# Mutational analysis of a minibinder against the sigma factor SigM

A hydrophobic patch bordered by charged side chains poses a double problem: a binder must cover the nonpolar surface while offering suitable partners to the acids and bases around it. Such a site lies on the helices of the RNA polymerase sigma factor SigM from Cytophagales. All structures and changes in binding described here came from computational assessment of predicted complexes, not from measurement.

Target sequence: MISVQEYNAAVQEYTKNIFRFLYKALRDEDAVNDLVQDCYLKLWQHRESVNPQKVKAWLFSVAYHALCTHLKTNARSVPLQDSTPLQPVYQQHGWDTRELLEKILNDLPPLQKSILLLRDLEGYEYREIGEILALGESQVKVYLFRARQRVKETINKLEKA

Starting binder sequence: MSLVEEYAEFLKELIKDIKDPERRERSLLIGLFLPLYITNDSKIKEELIKKYKPYIEKYIKKQ

The two are predicted to dock like this:
Amino acid sequence: MISVQEYNAAVQEYTKNIFRFLYKALRDEDAVNDLVQDCYLKLWQHRESVNPQKVKAWLFSVAYHALCTHLKTNARSVPLQDSTPLQPVYQQHGWDTRELLEKILNDLPPLQKSILLLRDLEGYEYREIGEILALGESQVKVYLFRARQRVKETINKLEKA
Amino acid sequence: MSLVEEYAEFLKELIKDIKDPERRERSLLIGLFLPLYITNDSKIKEELIKKYKPYIEKYIKKQ
Repeated sequence: MISVQEYNAAVQEYTKNIFRFLYKALRDEDAVNDLVQDCYLKLWQHRESVNPQKVKAWLFSVAYHALCTHLKTNARSVPLQDSTPLQPVYQQHGWDTRELLEKILNDLPPLQKSILLLRDLEGYEYREIGEILALGESQVKVYLFRARQRVKETINKLEKA
Repeated sequence: MSLVEEYAEFLKELIKDIKDPERRERSLLIGLFLPLYITNDSKIKEELIKKYKPYIEKYIKKQ
């Protein structure tokens, strides 16, 4: 259902969005480049079944699943002692804002992080996020609330230290 | 509800139980900087900066 021209337009139009979503979630440029390529390989493979009006959302669905697979694979491939959580990069509340904010995001479980980014970075409405992630709108609201509660908890811990 | 309104509610909830004024202010600034870092919408950024401008200016002057 997607023509070659529609596929090429999707590459031109959405690669930046998919890249920034994955990069904010993963912060590993080489891995992100690989995942973006995988998203577009899958779009090509499924081009006859994908709705041309929903290509962007379809790509985000694929990107989310690829992200989750990547995180599971890397968690299993790295011994726990070698995968020690990142140390706080701030020690005096001399906030290097980028590093602090990345720590806050990295503390979120993948589903909560992805919902937060789809809402806050990509601007999707709750229903649209539900379509991307195969969740009900109420579930999306609950997971977004949980994500923001966890952000609150992380901020509170940082301020007490 | 708009994203700006969601952030306003989030910031309100973030600080509601913090009694120390300096901790309230720092927590509010961290909480504010997160959406400014995440969002790619310049209109939302401008609205948040305008809404919380006194806190941002005070922070900059303290640096």

In the starting model, binder residues Phe10, Leu14, Ile30, Phe33, Leu34, Tyr37 and Ile38 covered a target surface that included Leu101, Leu105, Val151 and Ile155. Each trial mutated the best binder so far, called the parent sequence. Residues numbered above 63 belong to the target, and the rest belong to the binder unless marked otherwise.

## Trial 1: Glu13 to Asp, Thr39 to Ser

Glu13 grazed Lys152, and Thr39 hydrogen-bonded to the backbone of Asp120. With Asp and Ser in their places, the variant underperformed in silico and was discarded. Asp13 formed a salt bridge with Lys152 and a hydrogen bond to Gln149, but Ser39 only brushed Leu121. Met1 also released Arg119, and Asn40 left target Arg20. These losses may have outweighed the new bonds.

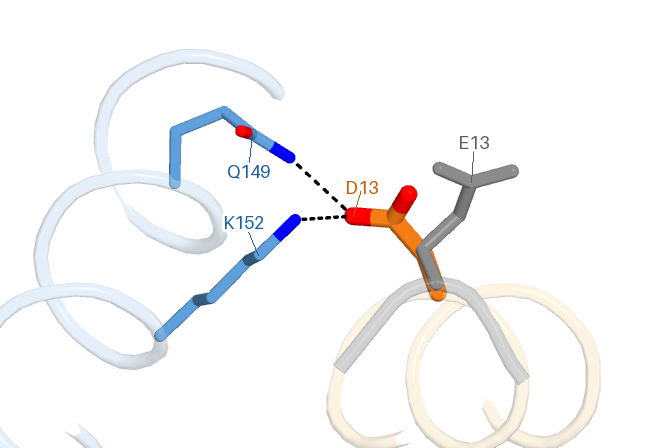
Glu13 to Asp, with the old side chain in gray, the new one in orange and target Gln149 and Lys152 in blue. Each close-up shows one of several predicted models, with close polar atoms joined by dashes; the text goes by what most predictions agree on, which may be fewer bonds.

## Trial 2: Tyr7 to Asn, Glu13 to Asp

Tyr7, which lay against Asp120 and hydrogen-bonded to it, became Asn, while Glu13 near Lys152 again became Asp. The result was a predicted loss. Asp13 paired with Lys152, but Asn7 scarcely reached Asp120, suggesting that the small amide could not supply the ring's packing.

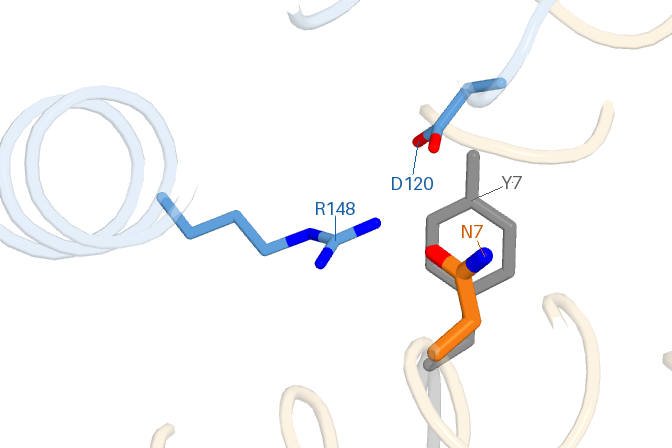
Tyr7 to Asn beside target Asp120 and Arg148.

## Trial 3: Tyr37 to His, Asn40 to Glu

Tyr37 rested on target Lys24, Leu101, Glu102 and Leu105 and hydrogen-bonded to target Arg27 and Glu102, while Asn40 touched target Arg20. The modelled interaction became weaker on mutation. Glu40 gained a salt bridge with that same Arg20, but His37 contacted only Thr97 and Leu101. The new ion pair probably did not repay the loss of the tyrosine's network.

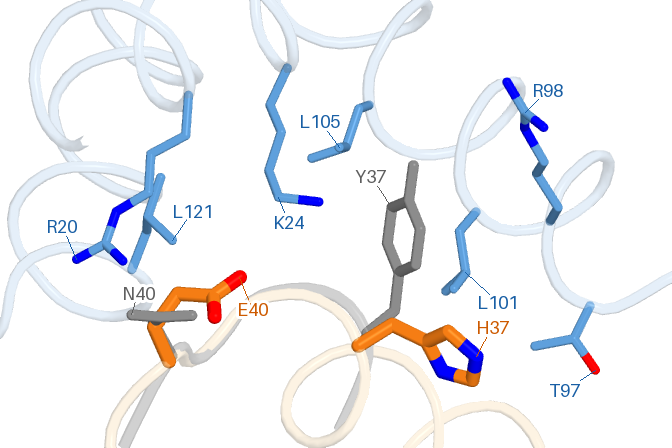
Tyr37 to His and Asn40 to Glu with target residues including Arg20, Lys24 and Leu101.

## Trial 4: Glu13 to Asp, Ile60 to Lys

Shortening Glu13, at the edge of Lys152, was now combined with mutating Ile60, a helix 3 residue without lasting target contact. This variant outperformed the starting design in silico and became the parent sequence. Asp13 made a salt bridge and a backbone hydrogen bond with Lys152, which Phe10 now touched too. Lys60 stayed off the interface. Since Asp13 had also appeared in rejected variants, its salt bridge alone did not explain the gain.

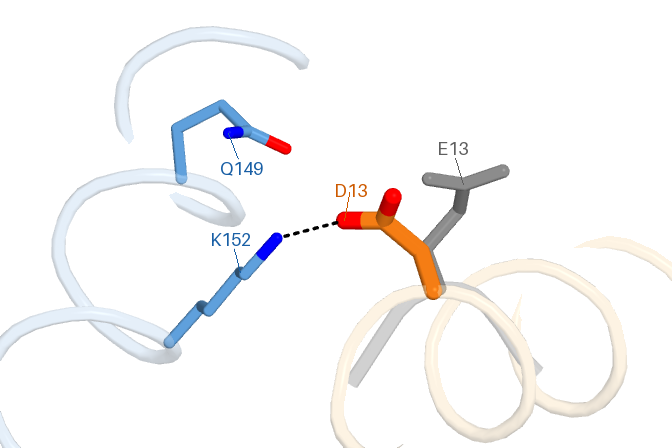
Glu13 to Asp beside target Gln149 and Lys152.

## Trial 5: Lys16 to Ser, Tyr59 to Lys

Lys16 sat near the like-charged Lys152, and Tyr59 in helix 3 hydrogen-bonded to Thr97. Replacing both was predicted to diminish binding. Neither new residue held a steady target contact, so losing the tyrosine may have cost more than relieving the repulsion returned.

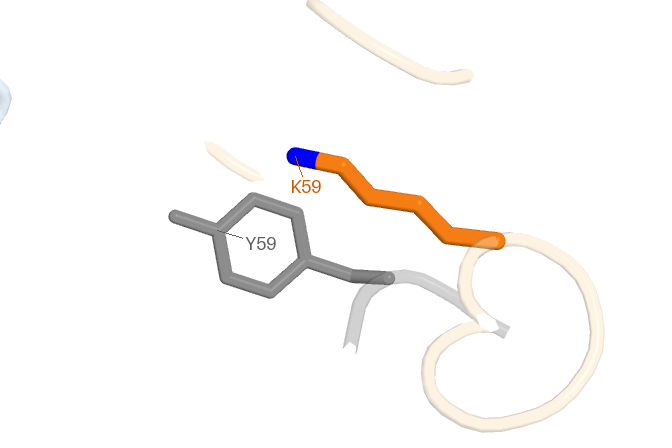
Tyr59 to Lys, with the old binder laid onto the new pose and no target residue near enough to draw.

## Trial 6: Ile15 to Val, Thr39 to Ser

Ile15 in helix 1 had no persistent target partner, whereas Thr39 bonded to the Asp120 backbone. Trimming both gave a predicted loss. Val15 remained out of contact, and Ser39 lacked the hydrogen bond. As in trial 1, the Met1 and Asn40 contacts disappeared, consistent with a loosened interface edge.

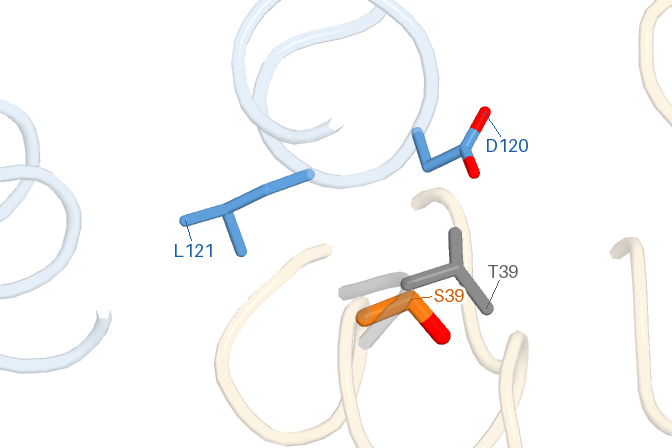
Thr39 to Ser beside target Asp120 and Leu121.

## Trial 7: Tyr7 to Lys, Arg23 to Tyr

Tyr7 was bonded to Asp120, while Arg23 in helix 2 skimmed Glu159 and Lys160. These mutations were predicted to be severely damaging. Lys7 lay against Asp120 without a salt bridge, and Tyr23 contacted Ile155 and Glu159, hydrogen-bonding to their backbones. The binder also adopted a different pose, which made the loss hard to assign to either residue.

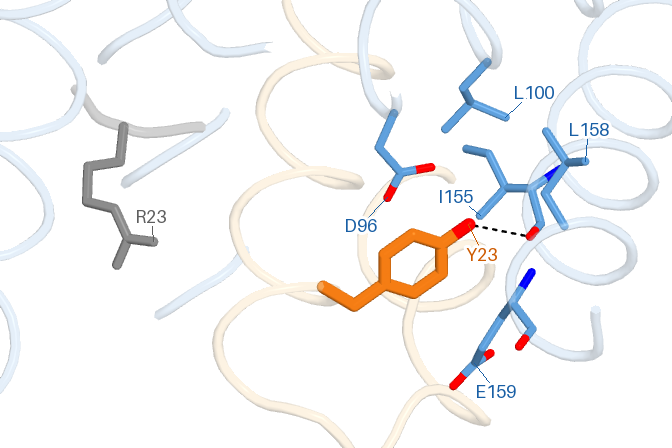
Arg23 to Tyr near target Ile155, Leu158 and Glu159, with the old binder laid onto the new pose.

## Trial 8: Tyr59 to Phe, Gln63 to Leu

Tyr59 hydrogen-bonded to Thr97, and the terminal Gln63 lightly touched Gln92. Their nonpolar replacements underperformed in silico. Phe59 only grazed Gln92, Leu63 found no partner, and Phe33 lost Thr97. Together with trial 5, this suggested a role for the Tyr59 hydroxyl, although neither trial isolated it.

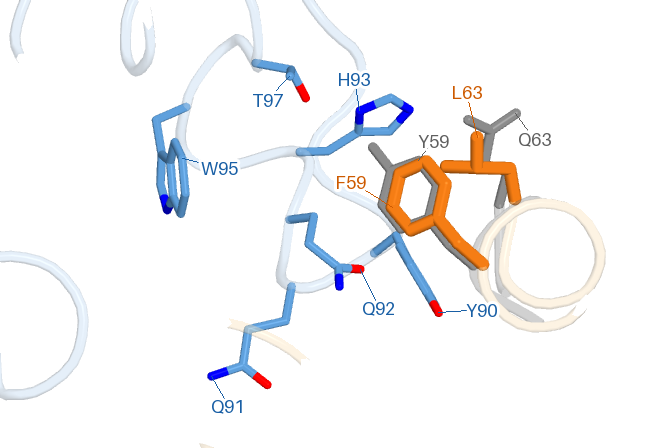
Tyr59 to Phe and Gln63 to Leu near target Gln92, Trp95 and Thr97.

## Trial 9: Leu34 to Ala, Tyr37 to Phe

In helix 2, Leu34 covered Leu101, Leu105 and Val151, beside the bonds from Tyr37 to target Arg27 and Glu102. Mutating both made the modelled interaction much weaker. Ala34 hardly reached Ile104, Phe37 lay on Thr97 and Leu101 without hydrogen bonds, and Ile38 lost Leu105. Removing nonpolar bulk and polar anchoring together was the likely cause.

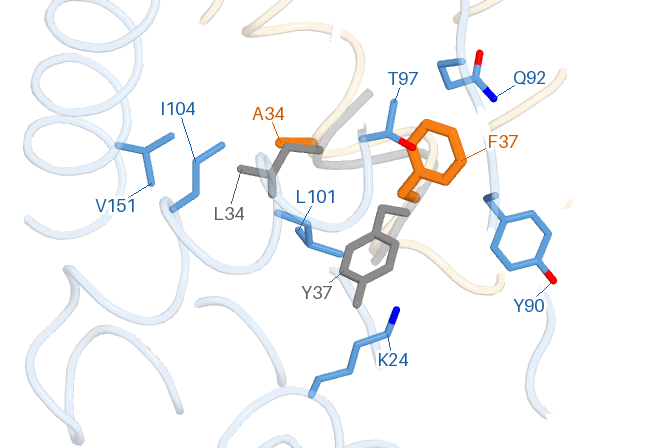
Leu34 to Ala and Tyr37 to Phe near target Thr97, Leu101, Ile104 and Val151.

## Trial 10: Phe33 to Tyr, Tyr37 to Ile

Phe33 rested on Thr97 and Leu101, one turn from Tyr37, which spanned the target leucines and their polar border. A large predicted loss followed their replacement. Tyr33 merely brushed Thr97, Ile37 contacted only Thr97 and Leu101, and both Leu34 and Ile38 came away from Leu105. The disruption appeared to spread along helix 2.

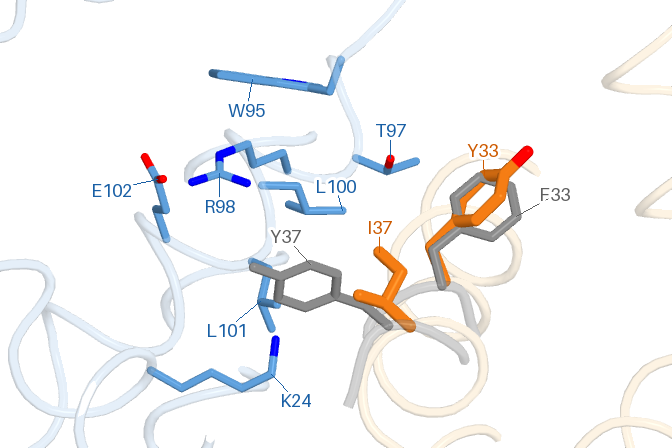
Phe33 to Tyr and Tyr37 to Ile near target Thr97, Leu101 and Glu102.

## Trial 11: Phe10 to Leu, Arg26 to Thr

Phe10 lay against Arg148, Val151 and Lys152, and Arg26 formed a salt bridge with Glu159. The variant fell far short of the parent sequence in silico. Its placement on the target was too uncertain to assign contacts. Loss of the aromatic surface, the ion pair or both could have been responsible.

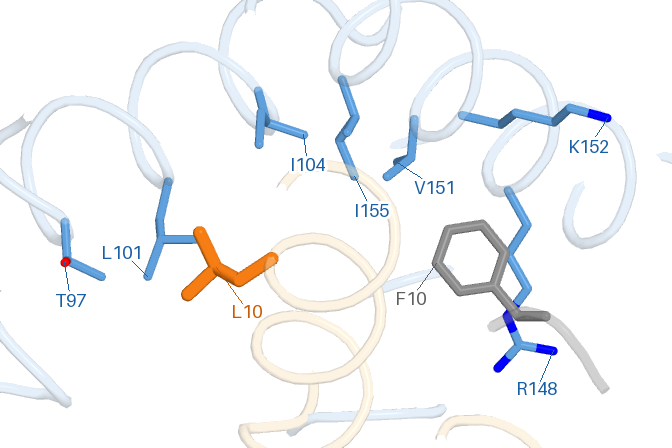
Phe10 to Leu near target Arg148, Val151 and Lys152, with the variant laid onto the earlier design's pose.

## Trial 12: Lys16 to Thr, Gln63 to Glu

Lys16 lay close to Lys152, and Gln63 made glancing contact with Gln92. Changing them was predicted to be damaging. Neither replacement engaged the target, and Phe10 lost Lys152. Again, a variant lacking the apparent repulsion fared poorly, for reasons the contacts left largely unexplained.

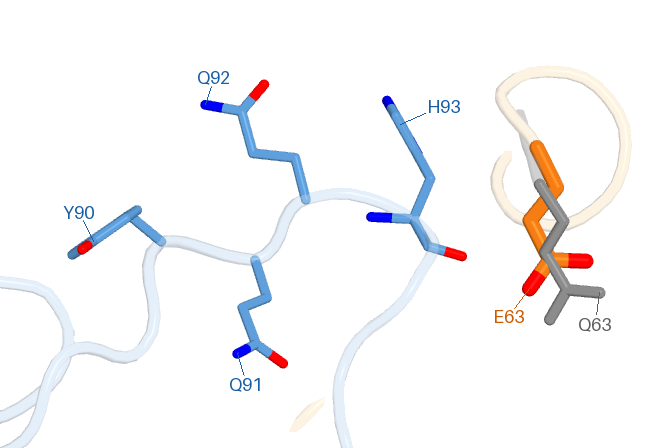
Gln63 to Glu near target Tyr90, Gln91, Gln92 and His93.

## Trial 13: Pro35 to Ala, Thr39 to Ser

Pro35 lay within helix 2 without a steady target contact, and Thr39 in the following loop bonded to the Asp120 backbone. The mutations were predicted to boost binding, and both entered the parent sequence. Ala35 made no lasting contact and Ser39 only grazed Asp120, but this time Met1 and Asn40 kept their partners. New contacts did not explain the gain. Alanine restores the backbone NH that proline lacks and may have steadied the helix.

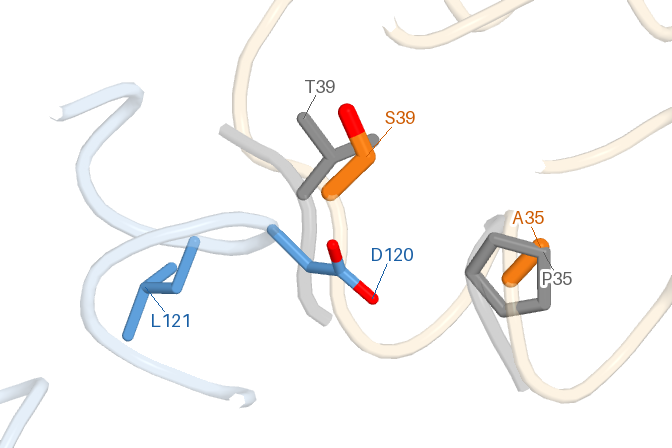
Pro35 to Ala and Thr39 to Ser with target Asp120 and Leu121.

## Trial 14: Tyr7 to His, Lys50 to Glu

Tyr7 still touched and hydrogen-bonded to Asp120, whereas Lys50 in helix 3 was off the interface. Their replacement gave a predicted gain and was carried forward. His7 stayed against Asp120 without the hydrogen bond, which was apparently dispensable here, and Glu50 found no target partner. Ring fit or altered overall charge might have contributed, but the contacts offered no clear reason.

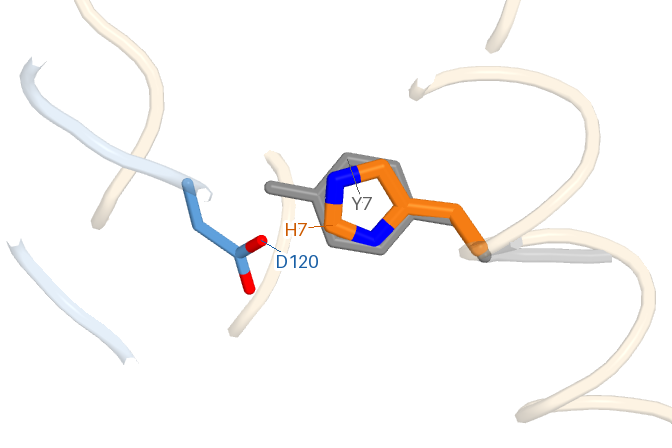
Tyr7 to His beside target Asp120.

## Trial 15: His7 to Leu, Leu34 to Ile

His7 rested on Asp120, and Leu34 on Leu101, Leu105 and Val151. With both changed, the modelled interaction weakened. Leu7 only skimmed Asp120 and Arg148, while Ile34 exchanged the leucine's partners for Ile104. An aliphatic residue may have suited the charged border poorly, and β-branching may have misplaced residue 34.

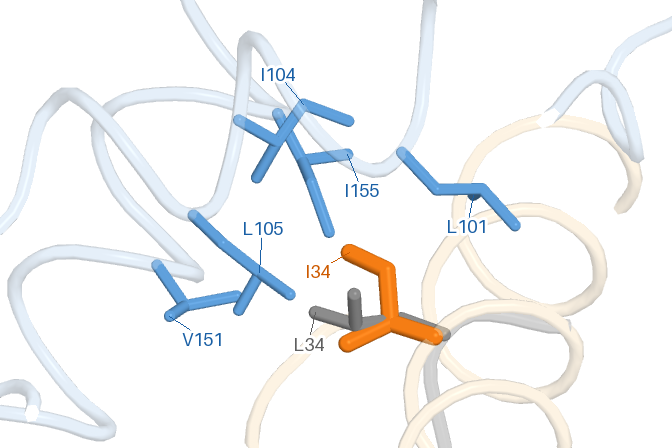
Leu34 to Ile among target Leu101, Ile104, Leu105, Val151 and Ile155.

## Trial 16: Leu14 to Phe, Ile30 to Tyr

Leu14 contacted Lys152 and Ile155, and Ile30 contacted Trp95 and Ile155. Enlarging both to aromatics was predicted to diminish binding sharply. Phe14 kept the same partners, while Tyr30 left Trp95 and lay on Leu100, Ile155 and Glu159. Phe10 lost Val151, and Asp13 lost its backbone hydrogen bond with Lys152, suggesting that the extra bulk displaced neighbouring residues.

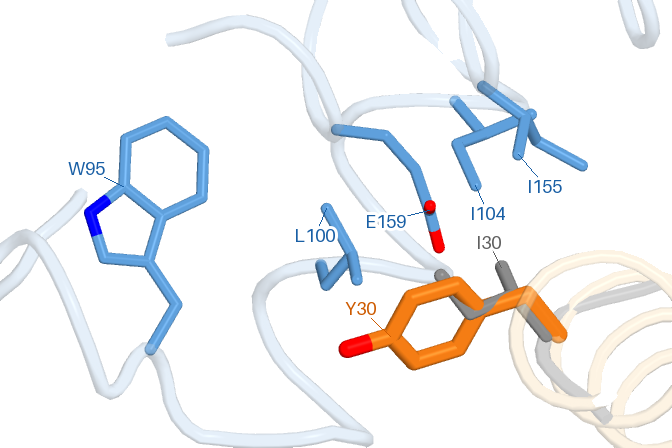
Ile30 to Tyr near target Trp95, Leu100, Ile155 and Glu159.

## Trial 17: Arg23 to Gln, Leu34 to Ile

Arg23 lay at the fringe of Glu159 and Lys160, and Leu34 bridged Leu101, Leu105 and Val151. The variant underperformed the parent sequence in silico. Gln23 settled against Glu159, and Ile34 shifted to Ile104 and Ile155. This echoed trial 15 and suggested that position 34 depended on shape as well as hydrophobicity.

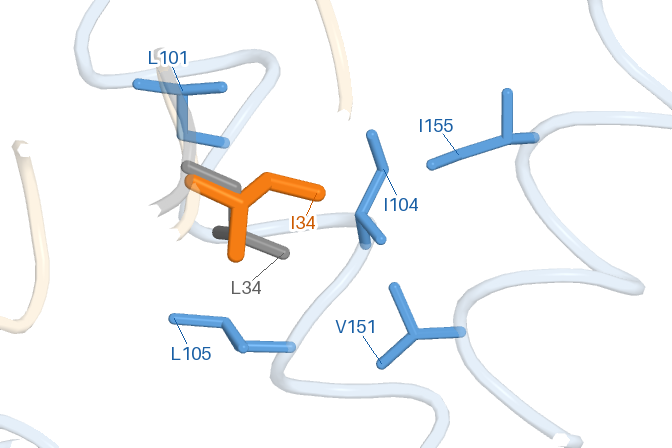
Leu34 to Ile with target Leu101, Ile104, Leu105, Val151 and Ile155.

## Trial 18: Glu6 to Val, Asp13 to Tyr

In helix 1, Glu6 formed salt bridges with Arg119 and Arg148 and a hydrogen bond to Tyr126, while Asp13 paired with Lys152. Removing both acids produced a large predicted loss. Val6 scarcely reached the arginines, and Met1 and Leu3 detached from Arg119. Tyr13 lay on Gln149 and Lys152, keeping the backbone hydrogen bond. Asp17 took over the Lys152 salt bridge, making the loss of Glu6 the likelier, though unproven, cause.

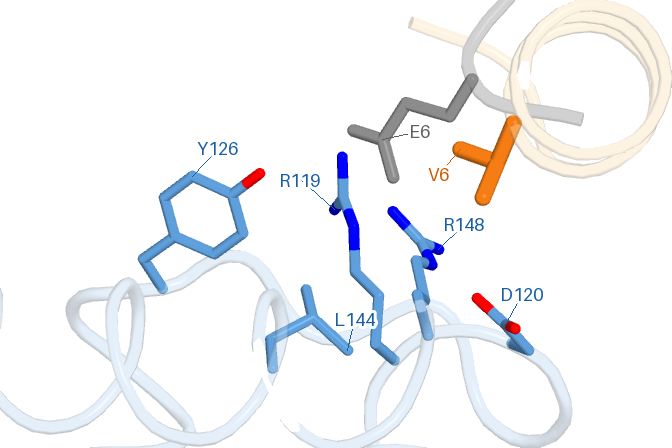
Glu6 to Val near target Arg119, Asp120, Tyr126 and Arg148.

## The resulting design

The best design came from trial 14 and far outperformed the start in silico. It carried Tyr7 to His, Glu13 to Asp, Pro35 to Ala, Thr39 to Ser, Lys50 to Glu and Ile60 to Lys.

Final binder sequence: MSLVEEHAEFLKDLIKDIKDPERRERSLLIGLFLALYISNDSKIKEELIEKYKPYIEKYKKKQ

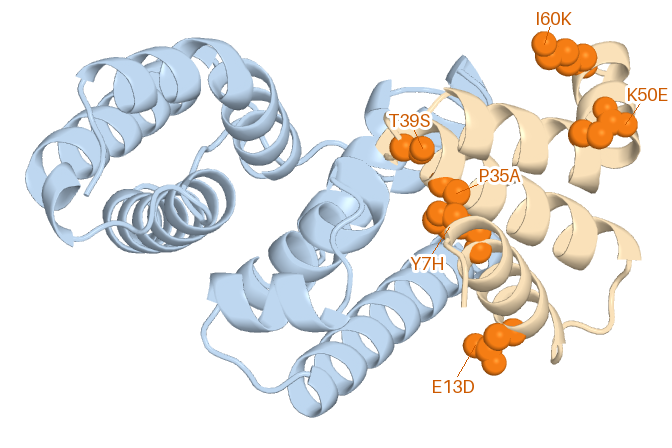
The final complex, with the target in pale blue, the binder in pale orange and side chains that differ from the start as orange spheres.

## What the target asked of a binder

Because mutations came in pairs, the preferences of single positions remained inferences. At the centre, the predictions favored an aromatic Phe10 against Val151, leucine at 34 over Leu101 and Leu105, and Tyr37 linking that patch to target Arg27 and Glu102. Phe33 and the aliphatic Leu14, Ile30 and Ile38 completed the nonpolar face.

Around it, they favored acids at 6 and 13 facing Arg119, Arg148 and Lys152, a basic Arg26 facing Glu159, a polar ring at 7 against Asp120, and Tyr59, which bonded to Trp95 and Asp96 in the final model. Every predicted gain also included a mutation away from the interface, at 35, 50 or 60, and Ser39 was favored only alongside Ala35.

The predictions argued against replacing Tyr37, shrinking or β-branching Leu34, enlarging 14 and 30 together, and stripping charges that already had partners. A new bond at the periphery did not make up for disturbed packing at the centre.